# Mutations in a minibinder against a YHS domain-containing protein

The starting design was a helical minibinder of 75 residues, modelled against a YHS domain-containing protein from a Verrucomicrobiales bacterium. All structures and binding outcomes here were computed from modelled interfaces, not measured.

Target sequence: MAQEQKLCPLMIEDEVDPEEFVEYKGKKIYMCCGSCVKKFKKDPDYYVKLTSNLLPQIEKSLLNKKVKLIEQKFCMVYEDRVVSPKSYVHEHNGKKYYFWSSTAIRRFKAKPDFYIERAKKNSNVKKLALKK

Starting binder sequence: NELLELFRELLRNPDVSHREFRRLRREVKRYVRRKGGASGEEREVLRILDEAMDQGDGYHEAIRRAYRIMRRILN

Here is the predicted structure of the unmutated complex.
């Protein structure tokens, strides 16, 4: 039996607010806050595909087959918040890293090796894995 | 007032956590829902709190700005 959406797909540790949602291909997708609604609208196909296991109302047939997920799932600094290719980006030692906000970039630049090493241990990555 | 007390408690802590900030925002939304909707000033309070959540920073300052408005309209 399909379950209701419990968590915000953008801030995955936060519960949805029934008053904060967007329409996506005839379905309502809920967020925890209005700022997540705004961010979702900047890249909706990407976020839905990235977080489809959190969205029981979204069948696989509704996913955009042409969307390719980048390796980085979460902001380097705010590790419960997802990123997309349209998120804030900063290059460090020839590699692009993605961020929730410009504030996150500033924090990263103060101690980049710390955040890079911490990100390898981010347990939230498993929360987006599809069930076999 | 219980809501103003929550604001004051959080203002004593300069390192307000995301979880604590979200709880405050939820309590503001609960308050406005119980009274039948948000006024223009209460919508401004919610907008201030949403900006801080979006930035992922400035929680203490956002609470202070929101408190000044809420104190004025609840007192």
């Amino acid at each position: 039996m399909a379950q209701e959406q419990k968590l915000c797909p953008l801030m995955i540790e936060d519960e949805v607010d029934p008053e904060e949602f967007v329409e996506y291909k005839g379905k309502k997708i809920y967020m925890c806050c209005g700022s997540c609604v705004k961010k979702f609208k900047k890249d909706p196909d990407y976020y839905v595909k990235l977080t489809s296991n959190l969205l029981p109302q979204i069948e696989k047939s509704l996913l955009n087959k042409k969307v390719k997920l980048i390796e980085q799932k979460f902001c380097m600094v705010y590790e419960d918040r997802v990123v997309s290719p349209k998120s804030y980006v900063h290059e460090h030692n020839g590699k692009k890293y993605y961020f929730w906000s410009s504030t996150a970039i500033r924090r990263f630049k103060a101690k980049p090796d710390f955040y890079i090493e911490r990100a390898k241990k981010n347990s939230n990555v498993k929360k987006l894995a599809l069930k076999k | 007032n219980e809501l103003l007390e929550l604001f004051r408690e959080l203002l004593r802590n300069p390192d307000v956590s995301h979880r604590e900030f979200r709880r405050l925002r939820r309590e503001v939304k609960r308050y406005v829902r119980r009274k039948g909707g948000a006024s223009g000033e209460e919508r401004e309070v919610l907008r201030i709190l949403d900006e801080a959540m979006d930035q992922g920073d400035g929680y203490h300052e956002a609470i202070r700005r929101a408190y000044r408005i809420m104190r004025r309209i609840l007192n």

On the binder's second helix, His18 hydrogen-bonded to target Arg81 and Arg22 paired with target Asp14. On its third helix, Met53 and Asp54 lay against target Met11 and Ser35. In the following loop, Gly56 and Asp57 reached target Tyr78, Thr103 and Arg107. This design served as the first lead.

## G56M

Binder Gly56, in the loop, made a backbone hydrogen bond to target Tyr78. With G56M, binding was predicted to weaken greatly, and the candidate was dropped. It had no reliable pose, perhaps because the loop needed glycine's small size or backbone freedom.

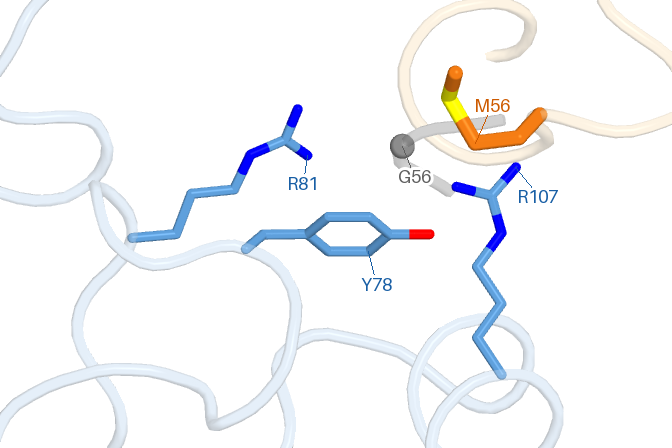
G56M overlaid on the lead's pose near target Tyr78, Arg81 and Arg107, with the old side chain gray, the new one orange and target residues blue. Dashes in these pictures mark polar contacts in a single prediction; the text goes by what most predictions agree on, which may be fewer bonds.

## R26N

Binder Arg26, on the second helix, had no lasting target contact. The modelled interface with R26N was about as good as that of the current lead, which was kept. Asparagine also stayed clear of the target.

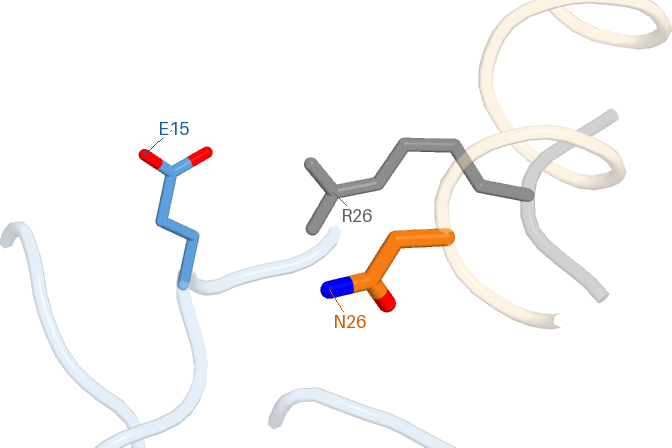
R26N near target Glu15.

## M53D

Binder Met53 rested against target Met11, and its backbone hydrogen-bonded to target Arg81. The M53D candidate was predicted to underperform the current lead and was discarded. Its placement was uncertain; a short, charged side chain probably suited the nonpolar Met11 surface poorly.

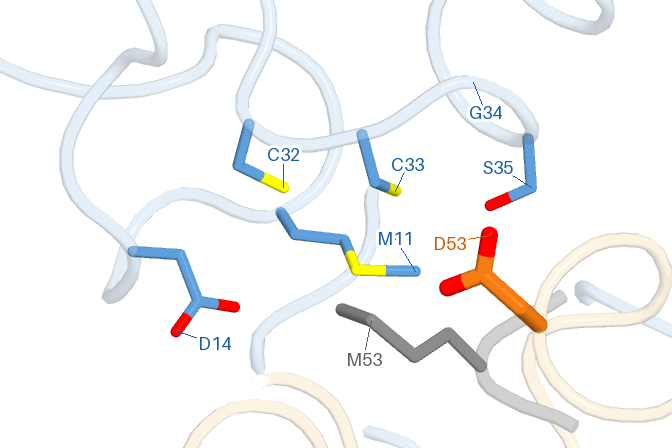
M53D with target Met11, Asp14 and Cys32 through Ser35.

## R25K and R33H

On the binder's second helix, Arg25 grazed target Cys32 and Cys33, while Arg33 grazed target Asp17. The candidate's affinity was estimated to be close to the current lead's, and it was not adopted. Both replacements remained marginal, Lys25 near target Cys33 and Gly34, and His33 near target Glu19. Binder His18 gained contact with target Met11.

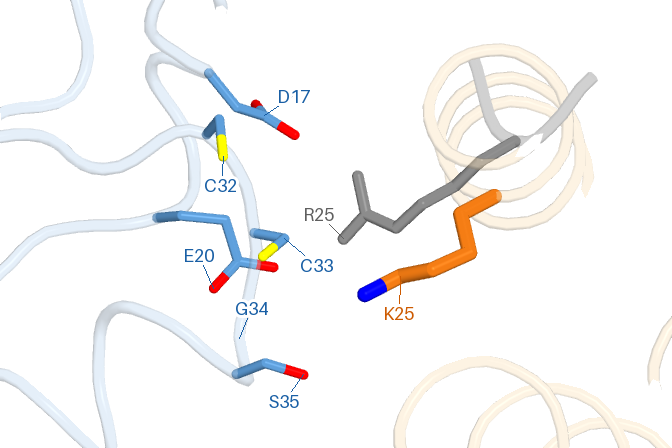
R25K with target Asp17, Glu20 and Cys32 through Ser35.

## R33Y and D50K

Binder Arg33 lightly touched target Asp17, and Asp50, on the third helix, brushed target Cys33. The double mutant was predicted to bind far more loosely and was rejected. No dependable pose emerged, and such faint original contacts did not explain the loss.

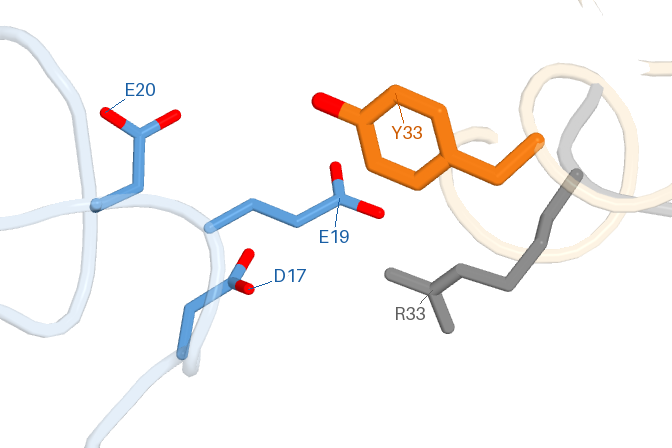
R33Y overlaid on the lead's pose near target Asp17, Glu19 and Glu20.

## G40R

Binder Gly40, on the third helix, did not engage the target. Compared with the current lead, G40R showed essentially no change in predicted affinity and was set aside. Even the long arginine found no steady partner.

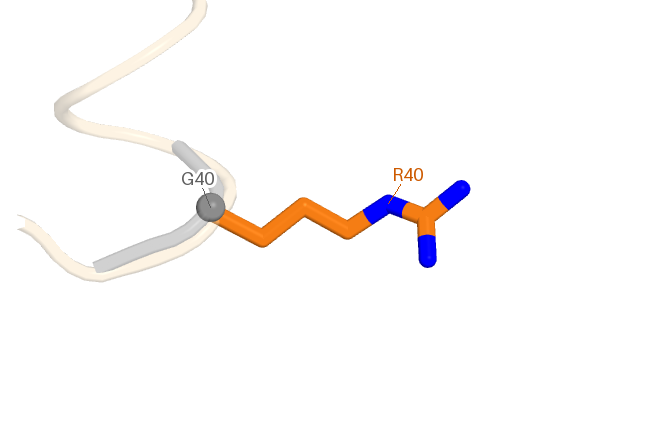
G40R with the old binder overlaid on the new pose and no target residue nearby.

## D54Y and Y59D

Binder Asp54 lay against target Ser35 and made a backbone hydrogen bond to target Trp100. Tyr59, on the binder's fourth helix, skimmed target Arg81. With both mutations, binding was expected to weaken, so the lead stood. The pose became unreliable, possibly because tyrosine crowded Ser35, although Y59D could also have been responsible.

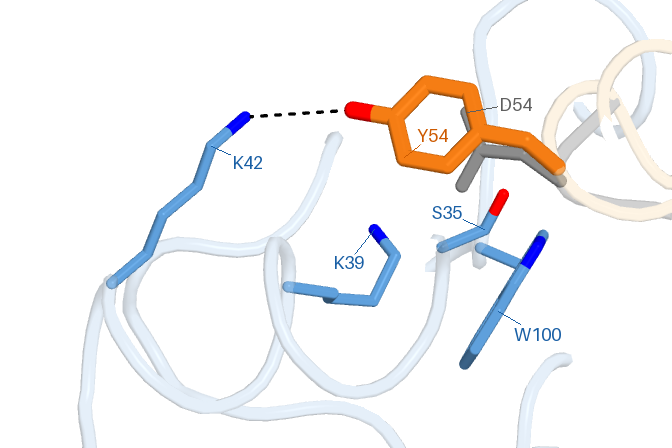
D54Y with target Ser35, Lys39, Lys42 and Trp100.

## K29R and D57E

Binder Lys29, on the second helix, only brushed target Asp17, while loop residue Asp57 touched target Thr103 and paired with Arg107. The modelled interface was roughly equal to the current lead's, and neither mutation was kept. Arg29 formed a salt bridge with target Asp17 and hydrogen bonds to the backbone of target Glu15, Val16 and Cys32. Glu57 switched its salt bridge to target Arg106. Additional contacts thus brought no evident net benefit.

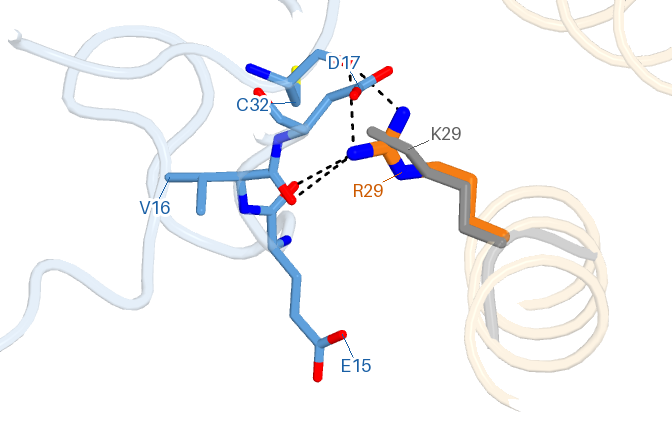
K29R near target Glu15, Val16, Asp17 and Cys32, with the old binder overlaid on the new pose.

## L46I

Binder Leu46, on the third helix, made no persistent target contact. The L46I candidate was predicted to match the current lead and was not retained. Isoleucine likewise stayed off the interface, though binder Gln55 gained a backbone hydrogen bond to target Tyr78.

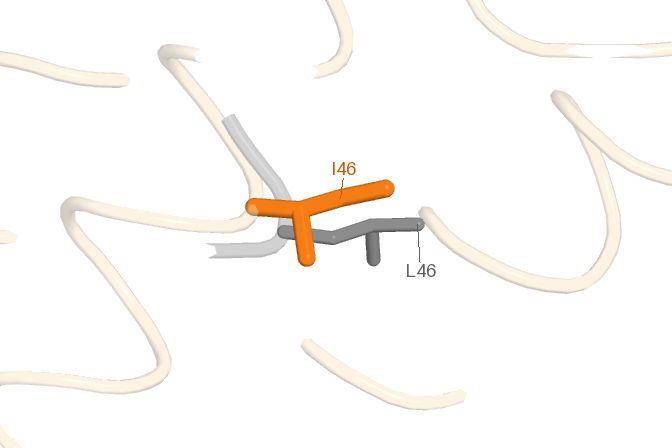
L46I, with no target residue nearby.

## Q55Y and D57Y

Binder Gln55, ending the third helix, lightly touched target Tyr78, Ser101 and Thr103, while Asp57 paired with target Arg107. Affinity was estimated to be far lower than the current lead's, and the candidate was dropped. It could not be placed reliably. Two bulky rings may have crowded this polar patch, and the charge complementing Arg107 was gone.

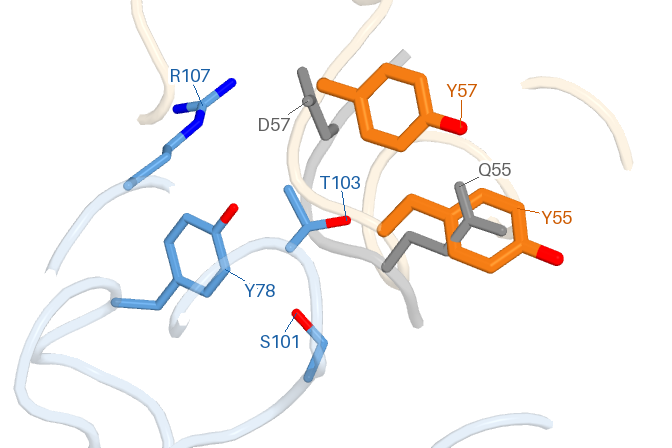
Q55Y and D57Y with target Tyr78, Ser101, Thr103 and Arg107.

## R22M and E27A

On the binder's second helix, Arg22 lay against target Asp14 in a salt bridge, and Glu27 had no steady partner. The candidate was predicted to bind far more tightly and became the current lead. Met22 settled against target Cys32, while Ala27 remained free. Binder His18 now touched target Asp14, and binder Arg25 and Lys29 paired with target Asp17 and Glu19, respectively. Nonpolar packing at Cys32 may have reseated the helix, but the two mutations were not tested separately.

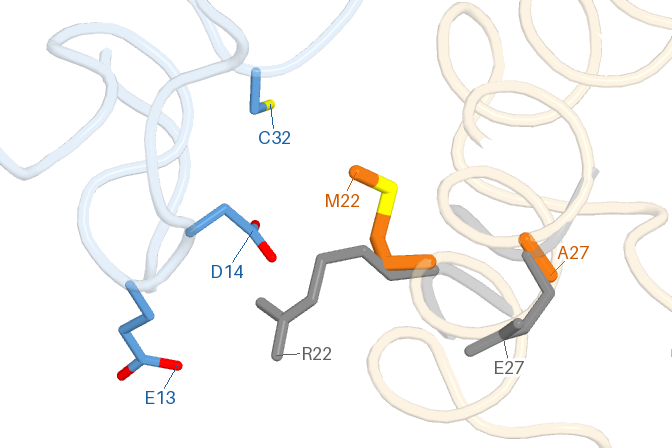
R22M and E27A with target Glu13, Asp14 and Cys32.

## D54N and Q55F

In the new lead, binder Asp54 hydrogen-bonded to target Ser35 and Trp100 and formed salt bridges with Lys38 and Lys39. Binder Gln55 hydrogen-bonded to target Ser101 and Thr103. Against that lead, the candidate showed a large loss of predicted affinity and was discarded. Asn54 kept only the backbone bond to Trp100, and Phe55 made only backbone bonds, to target Tyr78 and Ser101. Losing both salt bridges and the side-chain hydrogen bonds probably accounted for the decline.

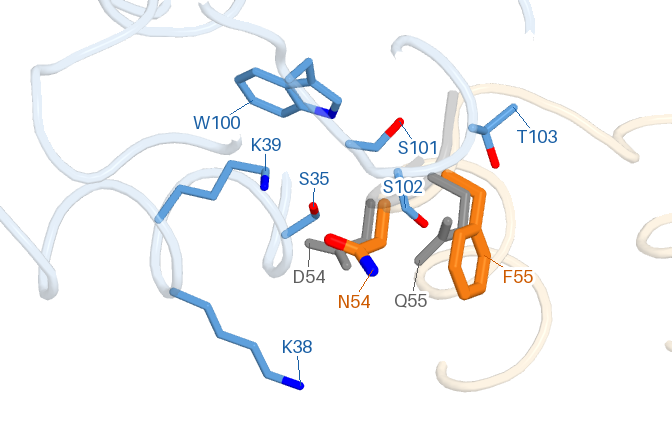
D54N and Q55F with target Ser35, Lys38, Lys39 and Trp100 through Thr103.

## R25Y

Binder Arg25 paired with target Asp17 and Glu20, hydrogen-bonded to the Cys32 backbone and rested on Cys33. With R25Y, binding was predicted to strengthen, and this candidate became the current lead. Tyr25 kept the Cys33 contact and hydrogen-bonded to the backbone of target Gly34. Binder Lys29 took over the Cys32 bond but lost its salt bridge to target Glu19, which binder Arg33 now touched. A ring with a hydroxyl apparently suited this surface better than a positive charge.

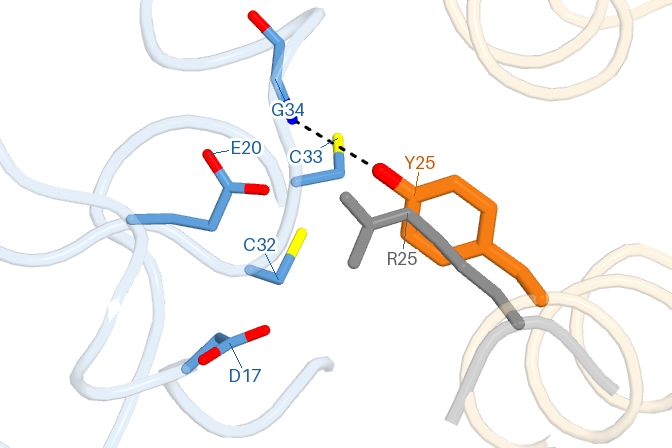
R25Y with target Asp17, Glu20, Cys32, Cys33 and Gly34.

## M53L and Q55E

Binder Met53 touched target Met11 and Ser35, with a backbone bond to Arg81, while binder Gln55 hydrogen-bonded to target Ser101 and Thr103. The modelled interface was better than the current lead's, and both mutations were carried forward. Leu53 lay against target Met11 and Cys33 and added a backbone bond to Trp100. Glu55 kept glutamine's bonds and added a backbone bond to target Tyr78. Branched leucine may have fitted more snugly, or glutamate may have suited the nearby basic residues; their contributions were not separated.

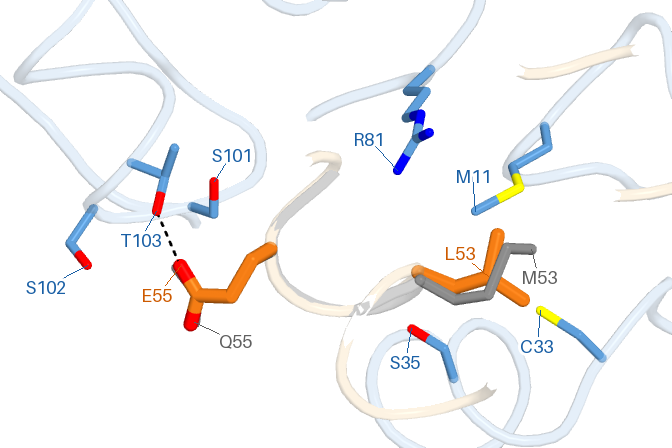
M53L and Q55E with target Met11, Cys33, Ser35, Arg81 and Ser101 through Thr103.

## E42D

Binder Glu42, on the third helix, lay outside the interface. E42D was predicted to match the current lead and was left out. Aspartate also made no lasting contact, although binder Lys29 paired with target Asp17.

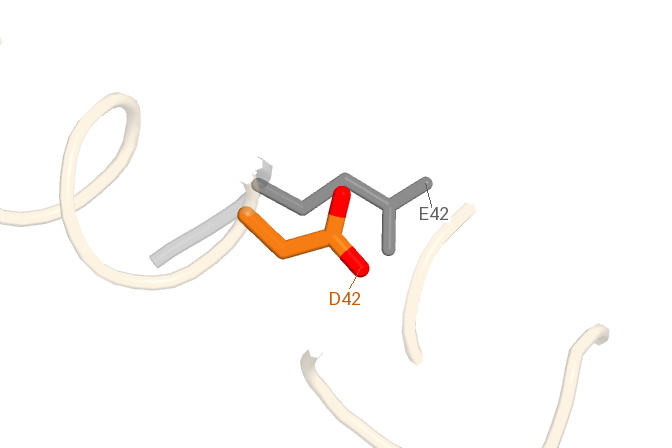
E42D, with no target residue nearby.

## L53D

Binder Leu53 covered target Met11 and Cys33, and its backbone bonded to target Arg81 and Trp100. The L53D candidate's affinity was estimated to be far below the current lead's, and it was rejected. Asp53 held no steady contact, and neighboring Asp54 lost its packing and backbone bond to target Ser35. Together with M53D, this suggested that the site needed a nonpolar side chain.

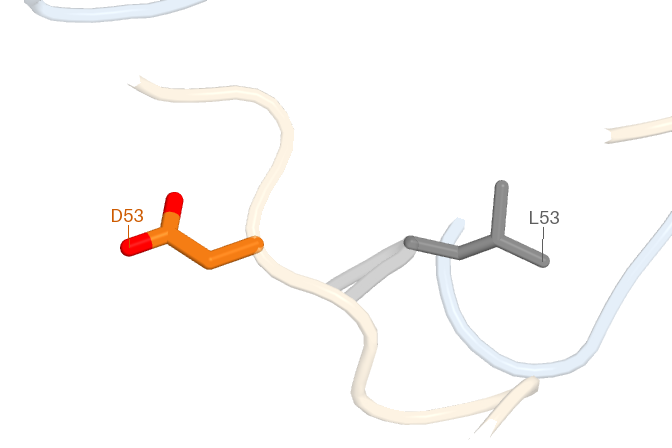
L53D with the old binder overlaid on the new pose and no target residue nearby.

## R26N and E51D

Binder Arg26 now grazed target Asp14, while Glu51, on the third helix, had no steady partner. Predicted binding was on par with the current lead, which remained in place. Neither new residue engaged the target, and gains and losses of contact elsewhere appeared to cancel.

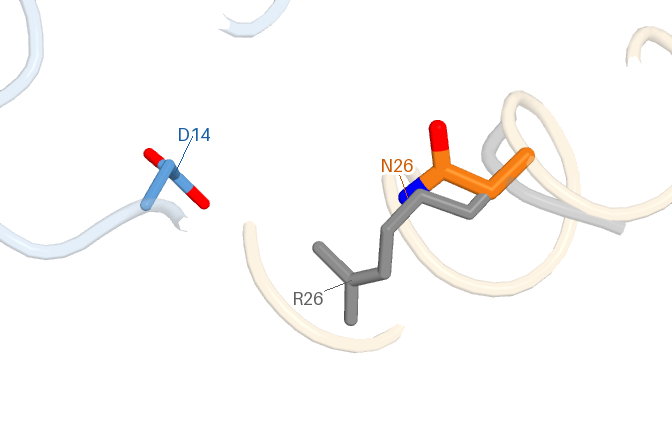
R26N near target Asp14.

## E42D and E51D

Binder Glu42 and Glu51 both lacked stable target contacts. Compared with the current lead, the candidate showed no appreciable change in predicted affinity and was not adopted. Both aspartates preserved the charge and stayed off the interface.

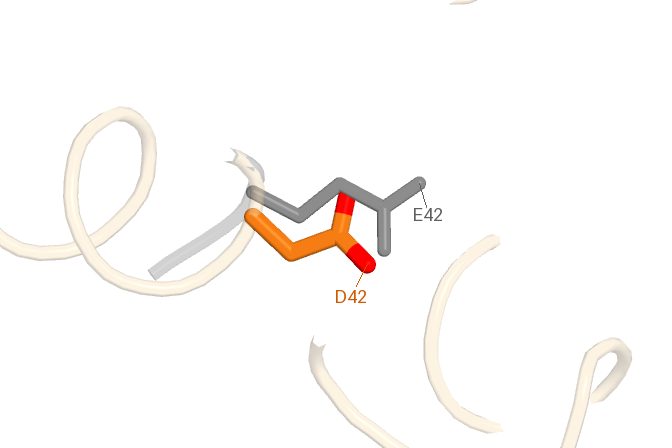
E42D, with no target residue close enough to draw.

## F7Y and R8E

Phe7 and Arg8, on the binder's first helix, did not engage the target. With both mutations, binding was expected to remain about the same, so the lead was kept. Neither replacement made steady contact, which probably explained why even a charge reversal was tolerated.

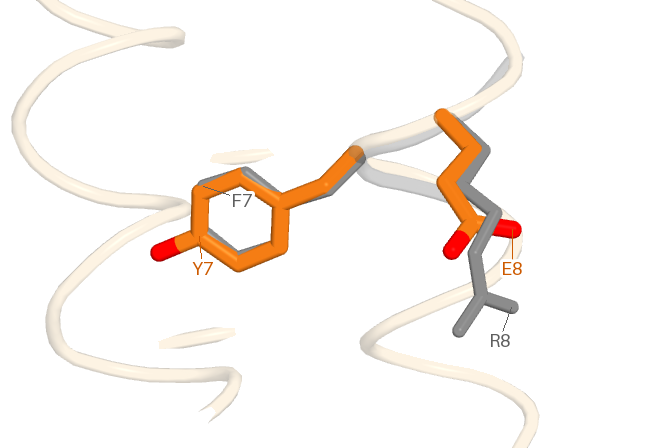
F7Y and R8E, with no target residue nearby.

## The final design and the target's preferences

The best design carried R22M, E27A, R25Y, M53L and Q55E. It had a confidently modelled interface and was predicted to bind far better than the start.

Final binder sequence: NELLELFRELLRNPDVSHREFMRLYRAVKRYVRRKGGASGEEREVLRILDEALDEGDGYHEAIRRAYRIMRRILN

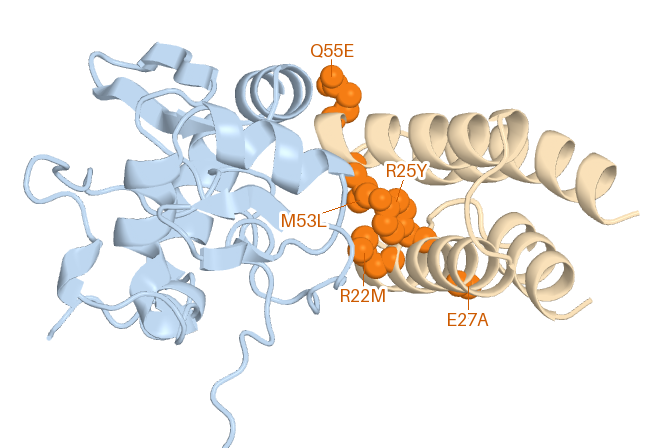
The final complex, with the target pale blue, the binder pale orange and the side chains that differ from the start as orange spheres.

The predictions favored a nonpolar center over target Met11, Cys32 and Cys33. On the binder, this meant methionine at 22, leucine at 53 and tyrosine at 25, whose hydroxyl could also reach the target backbone.

Around that center, they favored polar and complementary charged groups. Binder Asp54 met target Ser35 and Lys38, Glu55 bonded to Thr103, and Asp57 paired with Arg107, while Gly56 offered its backbone to Tyr78. Binder His18 and Tyr59 hydrogen-bonded to target Arg81. Binder Lys29 and Arg33 faced the target's acidic Asp17, Glu19 and Glu20, though their pairings shifted readily.

The predictions argued most clearly against aspartate at binder position 53 and methionine in place of Gly56. Aromatic rings at 54, 55 or 57, neutralizing Asp54, and combining R33Y with D50K also fared poorly, although all were tested only in pairs. The mutations tried at 7, 8, 26, 40, 42, 46 and 51 made little predicted difference.